# Mutating a minibinder against cyclic pyranopterin monophosphate synthase

The site on cyclic pyranopterin monophosphate synthase from Aspergillaceae posed a problem of mixed chemistry. Its helical face placed hydrophobic side chains among polar and basic ones, with an acidic loop and a stretch of strand alongside. A binder had to cover the nonpolar surface without stranding those charges away from water. All structures and binding effects described here came from computation rather than experiment.

Target sequence: MTQITEKPETKRVATAACTVSFSNARPWEILREGQTTHKGDVFSVARIAGIMAAKRTPDIVPLCHPGIGITGVEVSVELVEPAQNRDHGGMHVVASVSCFGRTGVEMEAMTATIGAALTVYDMLKAVDKGMVIESVRLLEKQGGKSGHWLTKGFDQMILPNPNGAFLL

Starting minibinder, 76 residues: SSERELFKILAMFATYVSKIPDKELKDRFYDFIAKLDDSDLEKASELLKKVEKAAKDGNLDIEKAEKYVKELLDKF

Predicted structure:
């Protein structure tokens, strides 16, 4: 007997993030100039890939519950400027997944960031094979019996929006 | 599989959608994609193949991309 049938259907939200760090100057130069690759616009294609990955989570994480009623997926892919701890910049990926259901969507949010990040890598690998996908983590979850959870330092984060706001 | 081909068309189409100046229309497109299921993707296949043909023929500009997005959204 599964415990899920005794839980109320509620709104549940999870937010995850990761970073793609560039290993040379070419990816950042291409992206800051607004150039597309021959495979297309990196930002929009990675956003689509992340949305699709969230929906395919049970195919990757076999013990995850299939058929979650996802009601929304937001994926943001934003450029990160070069800095002391990231010499060539990178891209921040943030994904929020919502559902109305009996189980949380943490794994869907995590999978969305990974799918988007893999797509960033694929589209830029011709100029940078040394990119690193790193810091895959849950930032926030809401709903269900476990309630609201936030990662340490969440209050100080600036969440991205579709118009390119500051990134984590 | 044919599902994979439809997703490839959708990803290619997203490049053109990104250039649409109407922010609300773009937001509706991404919301539609987030809610799309396998049945809906199959229903959209005829339109997505028209989009692919237009792109291959060099006939997919921003104006046509807007038209195709509206047509896709109206279907659902």
């Amino acid at each position: 007997m599964t415990q899920i049938t005794e839980k109320p259907e509620t709104k549940r939200v999870a937010t995850a993030a990761c970073t793609v760090s560039f290993s040379n100057a070419r990816p950042w130069e291409i992206l800051r100039e607004g150039q597309t690759t021959h495979k297309g616009d990196v930002f929009s294609v990675a956003r689509i890939a992340g949305i699709m990955a969230a929906k395919r989570t049970p195919d990757i994480v076999p013990l995850c519950h299939p058929g979650i009623g996802i009601t929304g997926v937001e994926v943001s892919v934003e450029l990160v400027e070069p800095a002391q701890n990231r010499d060539h910049g990178g891209m921040h990926v943030v994904a929020s997944v919502s559902c109305f259901g009996r189980t949380g969507v943490e794994m869907e949010a995590m999978t969305a960031t990974i799918g988007a990040a893999l797509t960033v890598y694929d589209m830029l690998k011709a100029v940078d094979k040394g990119m690193v996908i790193e810091s895959v983590r849950l930032l926030e979850k809401q709903g269900g019996k476990s309630g609201h959870w936030l990662t340490k330092g969440f209050d100080q984060m600036i969440l991205p929006n579709p118009n390119g706001a500051f990134l984590l | 599989s044919s599902e994979r081909e439809l997703f490839k068309i959708l990803a290619m189409f997203a490049t053109y959608v990104s250039k649409i100046p109407d922010k609300e229309l773009k937001d509706r497109f991404y919301d539609f994609i987030a809610k799309l299921d396998d049945s809906d993707l199959e229903k959209a296949s005829e339109l997505l193949k028209k989009v692919e043909k237009a792109a291959k023929d060099g006939n997919l500009d921003i104006e046509k991309a807007e038209k195709y997005v509206k047509e896709l959204l109206d279907k659902f």

The starting design met the site mainly through helices 1 and 2 and the loop after them. Each candidate was made from, and compared with, the best design so far, called the reference.

## 1. A14W/T15Q

The predicted effect of A14W/T15Q was strongly unfavorable for binding. In binder helix 1, Ala14 had rested against target Ser44 and hydrogen-bonded to it through the backbone, while Thr15 had met target Gly40 and Asp41. The candidate could not be placed reliably on the target. An indole may have been too large for so close an approach, although the two mutations were not separated.

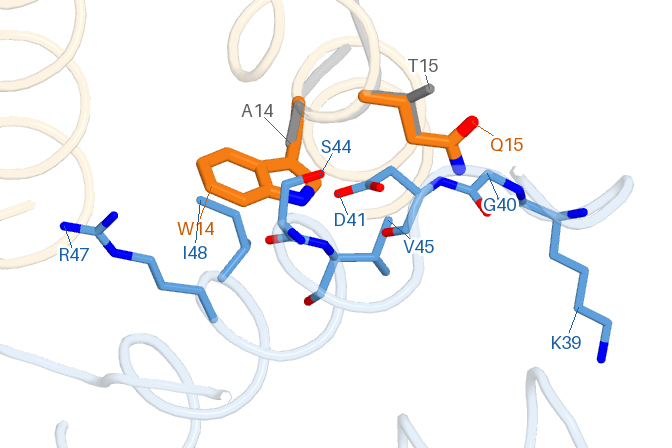
A14W/T15Q laid onto the earlier design's pose, with old side chains gray, new ones orange and target residues, including Asp41, Ser44 and Ile48, blue. Each close-up shows one of several predicted models, with close polar atoms joined by dashes; only those that persist from model to model count as bonds in the text.

## 2. F7V/S18D

Predicted binding with F7V/S18D improved. In binder helix 1, Val7 kept the contact that phenylalanine had made with target Met52. Ser18 had only grazed the target, whereas Asp18 formed a hydrogen bond with target Ser44 and a salt bridge with Arg47, at the price of approaching the like-charged Asp41.

Binder Ala11 also gained contact with target Val45 and Ile48, and binder Ala34 with target Gly72, while binder Thr15 left target Gly40. The new polar pairing and closer seating were both plausible contributors, but neither mutation could be credited alone. Both were carried forward in the new reference.

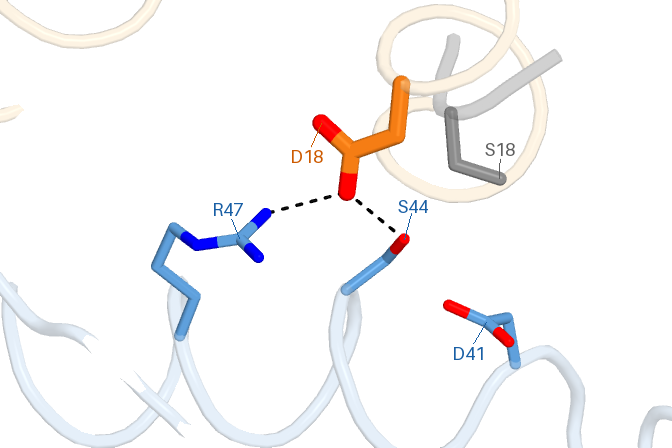
S18D with target Asp41, Ser44 and Arg47.

## 3. L10S/Y30D

L10S/Y30D was notable for greatly impairing predicted binding. Tyr30, in binder helix 2, had hydrogen-bonded to target Arg47 and lain across Arg47, Ile48 and Ile51. Asp30 formed a salt bridge with Arg47 and still reached Ile51, but lost Ile48, and binder Lys26 came close to the like-charged Arg47. Binder position 10 remained marginal to the interface. The new ion pair apparently could not offset the removal of nonpolar side chains.

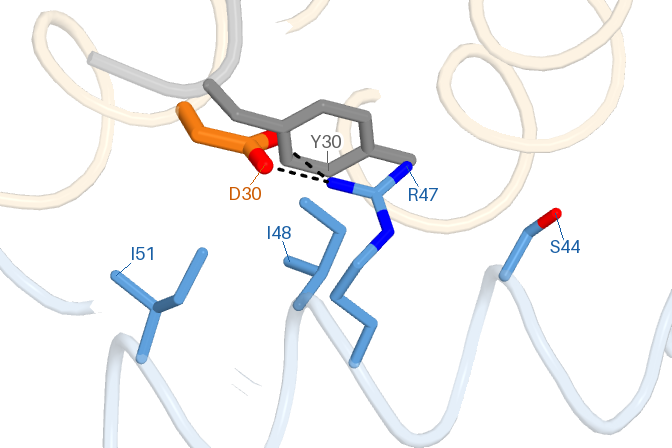
Y30D with target Ser44, Arg47, Ile48 and Ile51.

## 4. A11M/D31S

With A11M/D31S, the modelled association seemed to deteriorate sharply. Binder Met11 kept alanine's contacts with target Val45 and Ile48 and extended to Ala49, but binder Val7 lost target Met52. In helix 2, Ser31 gave up a faint contact with target Thr71. The longer side chain at position 11 may have propped helix 1 away from the surface, though its effect was not isolated.

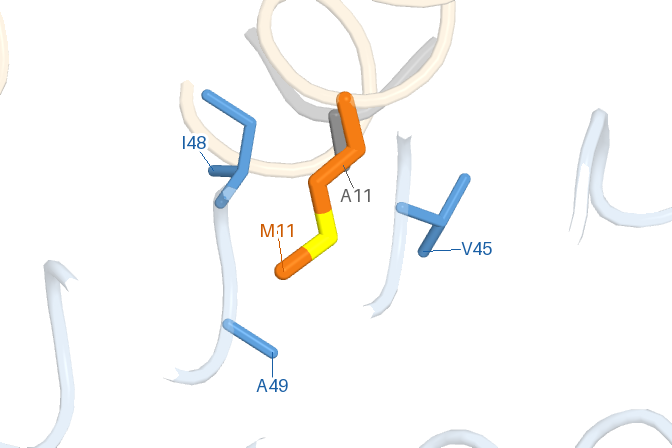
A11M with target Val45, Ile48 and Ala49.

## 5. K43E

K43E gave essentially no change in predicted binding. Neither lysine nor glutamate at this position in binder helix 3 engaged the target steadily, which probably explained why a charge reversal was tolerated. The reference was retained.

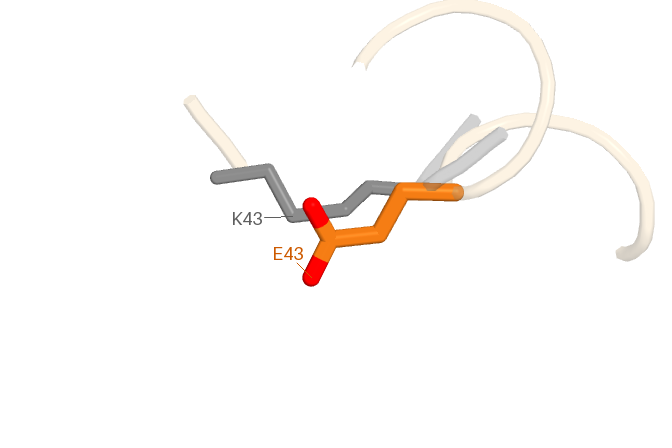
K43E, with no target residue near enough to be drawn.

## 6. A14V/L36Y

The computed effect of A14V/L36Y on binding was strongly unfavorable. Binder Val14 added target Val45 to alanine's contacts with Ser44 and Ile48, but the backbone hydrogen bond to Ser44 disappeared. Binder Ala11 lost target Val45 and Ile48, and binder Tyr30 also lost Ile48. In the loop, Tyr36 merely preserved the backbone hydrogen bond to target Lys55. The pattern suggested that the branched valine acted as a wedge, although the tyrosine may have contributed.

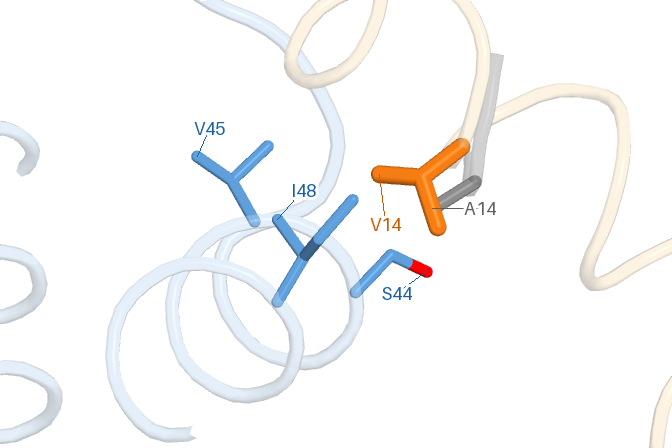
A14V with target Ser44, Val45 and Ile48.

## 7. L10V/Y30M

Predicted binding with L10V/Y30M worsened greatly. Binder Val10 made firmer contact with target Ile48 than leucine had, but Met30 kept only Ile48, losing tyrosine's hold on target Arg47 and Ile51. The binder shifted, and the contacts that its Ala11 and Ala34 had gained in candidate 2 were lost. A flexible thioether was probably a poor substitute for a broad ring with a hydroxyl.

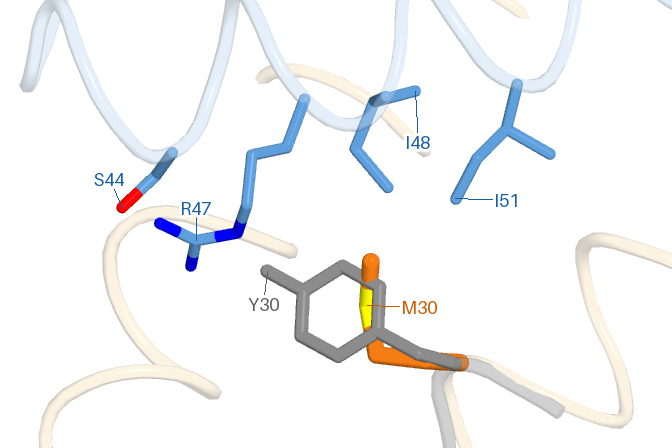
Y30M with target Ser44, Arg47, Ile48 and Ile51.

## 8. Y30Q/I33Y

Y30Q/I33Y was of interest because it severely impaired predicted binding. No dependable binding arrangement emerged. In the reference, binder Tyr30 and Ile33 had both covered target Ile48 from helix 2, and the Ile33 backbone had hydrogen-bonded to target Lys55. Removing one ring and inserting another a turn away may have spoiled that fit, but either mutation could have been responsible.

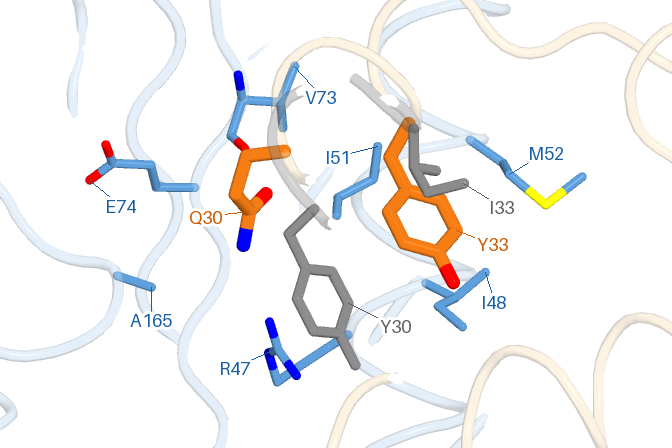
Y30Q/I33Y with target residues including Arg47, Ile48, Ile51 and Met52.

## 9. D18H/K35Y

With D18H/K35Y, the computed association appeared to deteriorate markedly. Binder His18 lay against target Asp41, removing the like-charge pairing but also the bonds to Ser44 and Arg47. Binder Tyr35 kept lysine's contact with target Thr71 and added a hydrogen bond to its backbone. The contacts gained by binder Ala11 and Ala34 vanished, and binder Thr15 returned to target Gly40. This reversal of the changes in candidate 2 suggested, without proving, that Asp18 helped seat the binder.

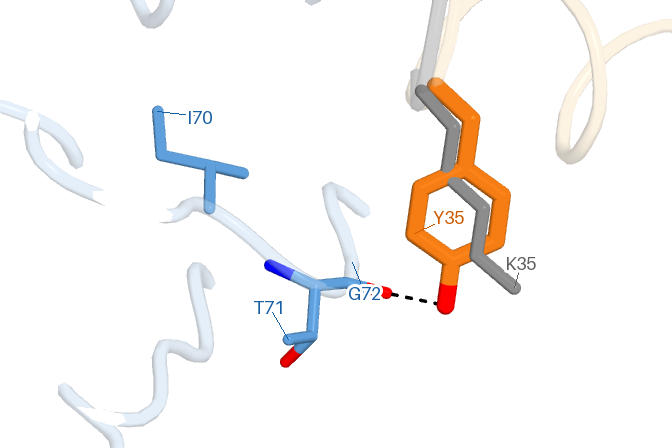
K35Y with target Ile70, Thr71 and Gly72.

## 10. L10Y

L10Y gave a much worse predicted binder. Leucine and tyrosine at this helix 1 position both only brushed target Ile48, so the contacts did not explain the loss. Leu10 may have supported the binder's own helical packing.

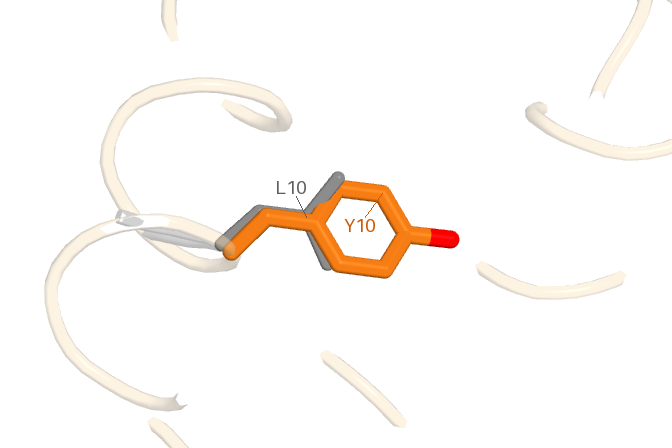
L10Y, with no target residue near enough to be drawn.

## 11. Y30I/L36V

The predicted effect of Y30I/L36V was highly unfavorable for binding. The position of the binder on the target became uncertain. Isoleucine lacked both the ring and the hydroxyl that binder Tyr30 had presented to target Arg47, and valine shortened the loop residue whose backbone had bonded to target Lys55. The result agreed with the earlier replacements of Tyr30, each of which had also carried a second mutation.

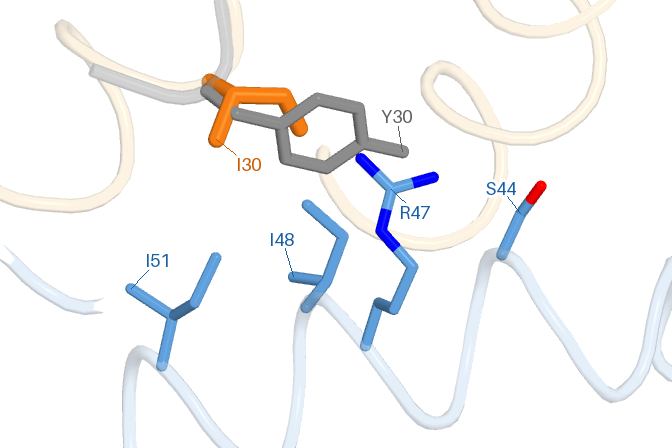
Y30I with target Ser44, Arg47, Ile48 and Ile51.

## 12. A14V/A34G

Modelled binding with A14V/A34G worsened sharply. Binder Val14 still met target Ser44 and Ile48, but again lacked the backbone hydrogen bond. Binder Ala11 lost target Ile48, which binder Leu10 now contacted. In helix 2, Gly34 formed a backbone hydrogen bond with target Lys55 but gave up alanine's contacts with Gly72 and Val73. Crowding at position 14, the missing methyl and glycine's low helix propensity were all possible causes.

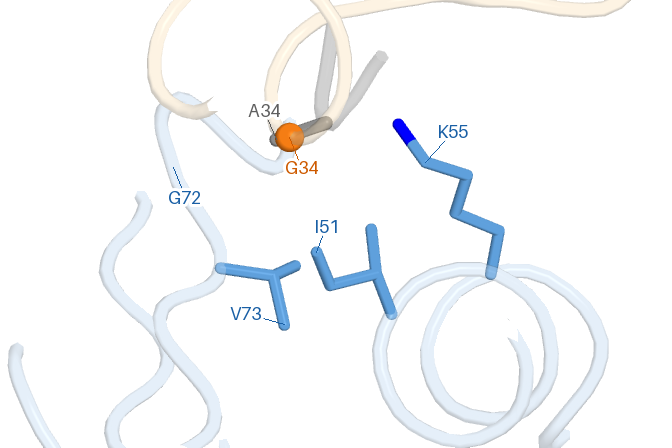
A34G with target Ile51, Lys55, Gly72 and Val73.

## 13. L10F/A34I

L10F/A34I merited attention because it impaired predicted binding, though less severely than the earlier losses. Binder Phe10, like leucine, scarcely reached target Ile48. Binder Ile34 retained target Gly72 and Val73 and added a backbone hydrogen bond to Lys55, while binder Lys35 lost target Thr71. Extra bulk against the strand may have displaced that neighbor, but the phenylalanine could also have accounted for the decline.

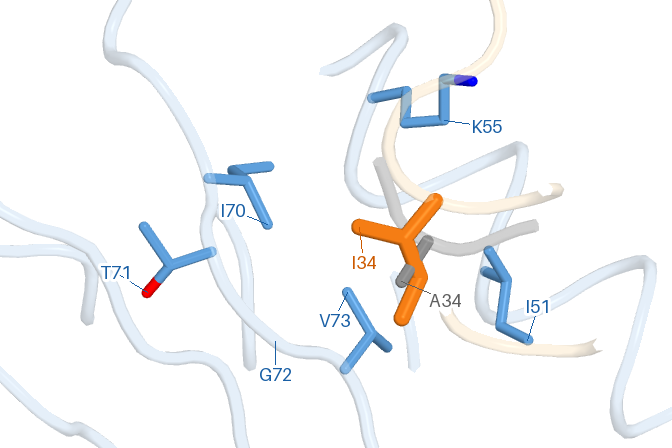
A34I with target residues including Lys55, Thr71, Gly72 and Val73.

## 14. E3G/A11Y

With E3G/A11Y, the predicted association seemed to deteriorate greatly. Gly3 removed the salt bridge between binder helix 1 and target Arg56. Binder Tyr11, like the earlier methionine, reached target Ala49 as well as Val45 and Ile48, while binder Ala34 lost target Gly72. Enlarging position 11 had again added contact in a candidate that fared poorly, although the missing salt bridge offered another explanation.

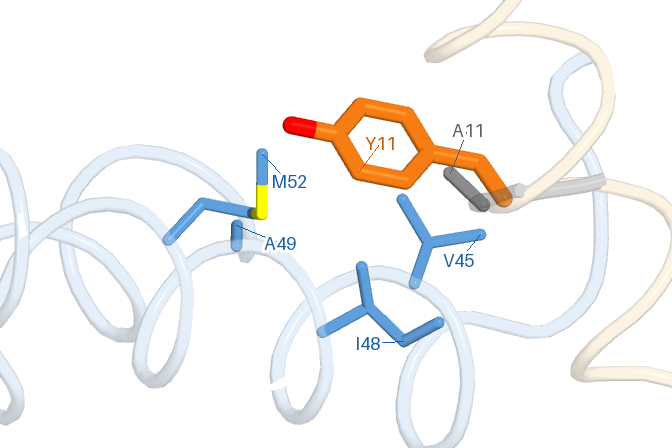
A11Y with target Val45, Ile48, Ala49 and Met52.

## 15. L36M

L36M gave a better predicted binder. Binder Met36 kept the loop's backbone hydrogen bond to target Lys55 and added a contact with target Met52 that leucine had not made. The long, unbranched side chain probably reached nonpolar surface more readily than leucine, valine or tyrosine could. As the only mutation, it could be credited with the gain, and it joined F7V/S18D in the reference.

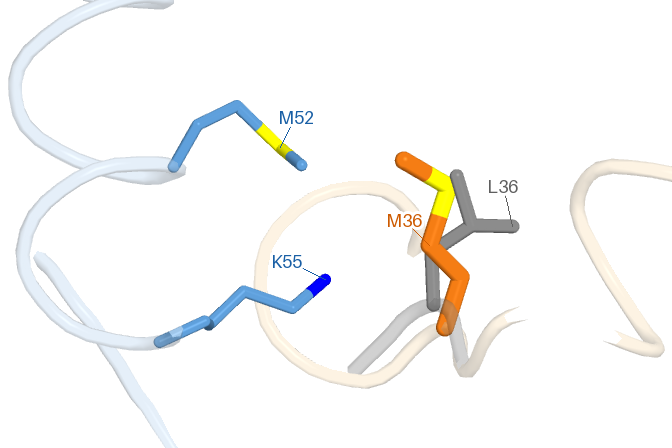
L36M with target Met52 and Lys55.

## 16. A14Q

The computed effect of A14Q was strongly unfavorable for binding. Binder Ala14 had sat against target Ser44 and Ile48, and with glutamine no credible placement was found. This single mutation supported the inference from the tryptophan and valine candidates that the position had little room beyond a methyl group, whether the replacement was polar or nonpolar.

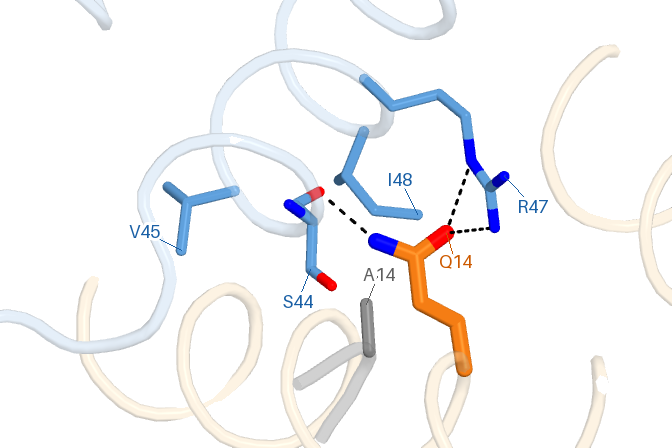
A14Q with target Ser44, Val45, Arg47 and Ile48.

## 17. K35R/A55H

Predicted binding with K35R/A55H held. Binder Arg35 contacted target Thr71 as lysine had, consistent with an exchange between long basic side chains, and binder position 55 in helix 3 remained clear of the target. Binder Asp18 was no longer close to target Asp41, and binder Ile33 lost target Ile48, with no evident net effect. Neither mutation was kept.

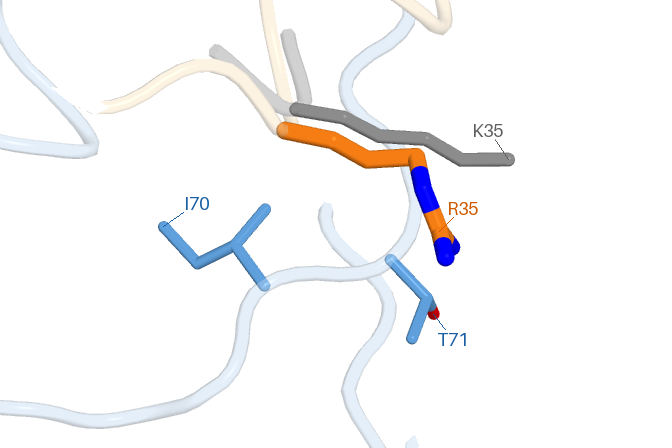
K35R with target Ile70 and Thr71.

## 18. K49E/K64T

K49E/K64T was informative in leaving predicted binding about the same. These binder positions, in helices 3 and 4, had no lasting target contact before or after mutation. Their positive charges thus appeared dispensable, and the reference stood.

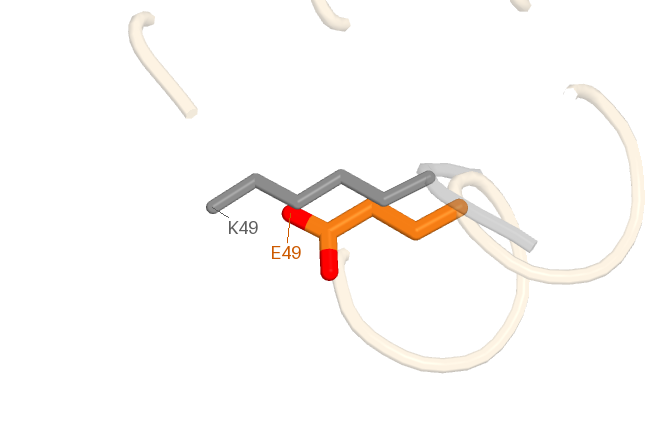
K49E, with no target residue near enough to be drawn.

## Final design and requirements of the site

The best design was candidate 15, carrying F7V/S18D/L36M. Its predicted binding was far better than that of the starting design, and its interface was modelled with confidence.

Final sequence: SSERELVKILAMFATYVDKIPDKELKDRFYDFIAKMDDSDLEKASELLKKVEKAAKDGNLDIEKAEKYVKELLDKF

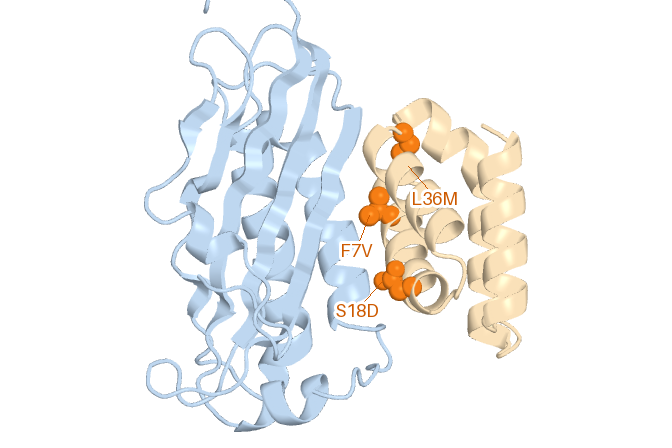
The whole final complex, with the target pale blue, the binder pale orange and side chains that differ from the start as orange spheres.

The predictions favored close coverage of the target helix around Ile48. On the binder, this meant alanines at positions 11 and 14, tyrosine at 30 across target Arg47, Ile48 and Ile51, and isoleucine at 33. Binder Val7 and the flexible Met36 covered target Met52, while Ala34 and a long basic residue at 35 met the strand from target Thr71 to Val73.

Polar contacts framed this patch. The favored design paired acidic binder residues at 3 and 18 with target Arg56 and Arg47, placed binder Thr15 against target Asp41, and offered backbone hydrogen bonds from positions 33 and 36 to target Lys55.

The predictions argued most directly against enlarging binder Ala14 or placing tyrosine at position 10, where leucine was never bettered. Paired mutations also cautioned against replacing Tyr30 or Asp18, enlarging Ala11, or resizing Ala34. The changes tried in helices 3 and 4 made little difference. Overall, the models favored small side chains where the helices met, and disfavored new contacts that came at the cost of that close fit.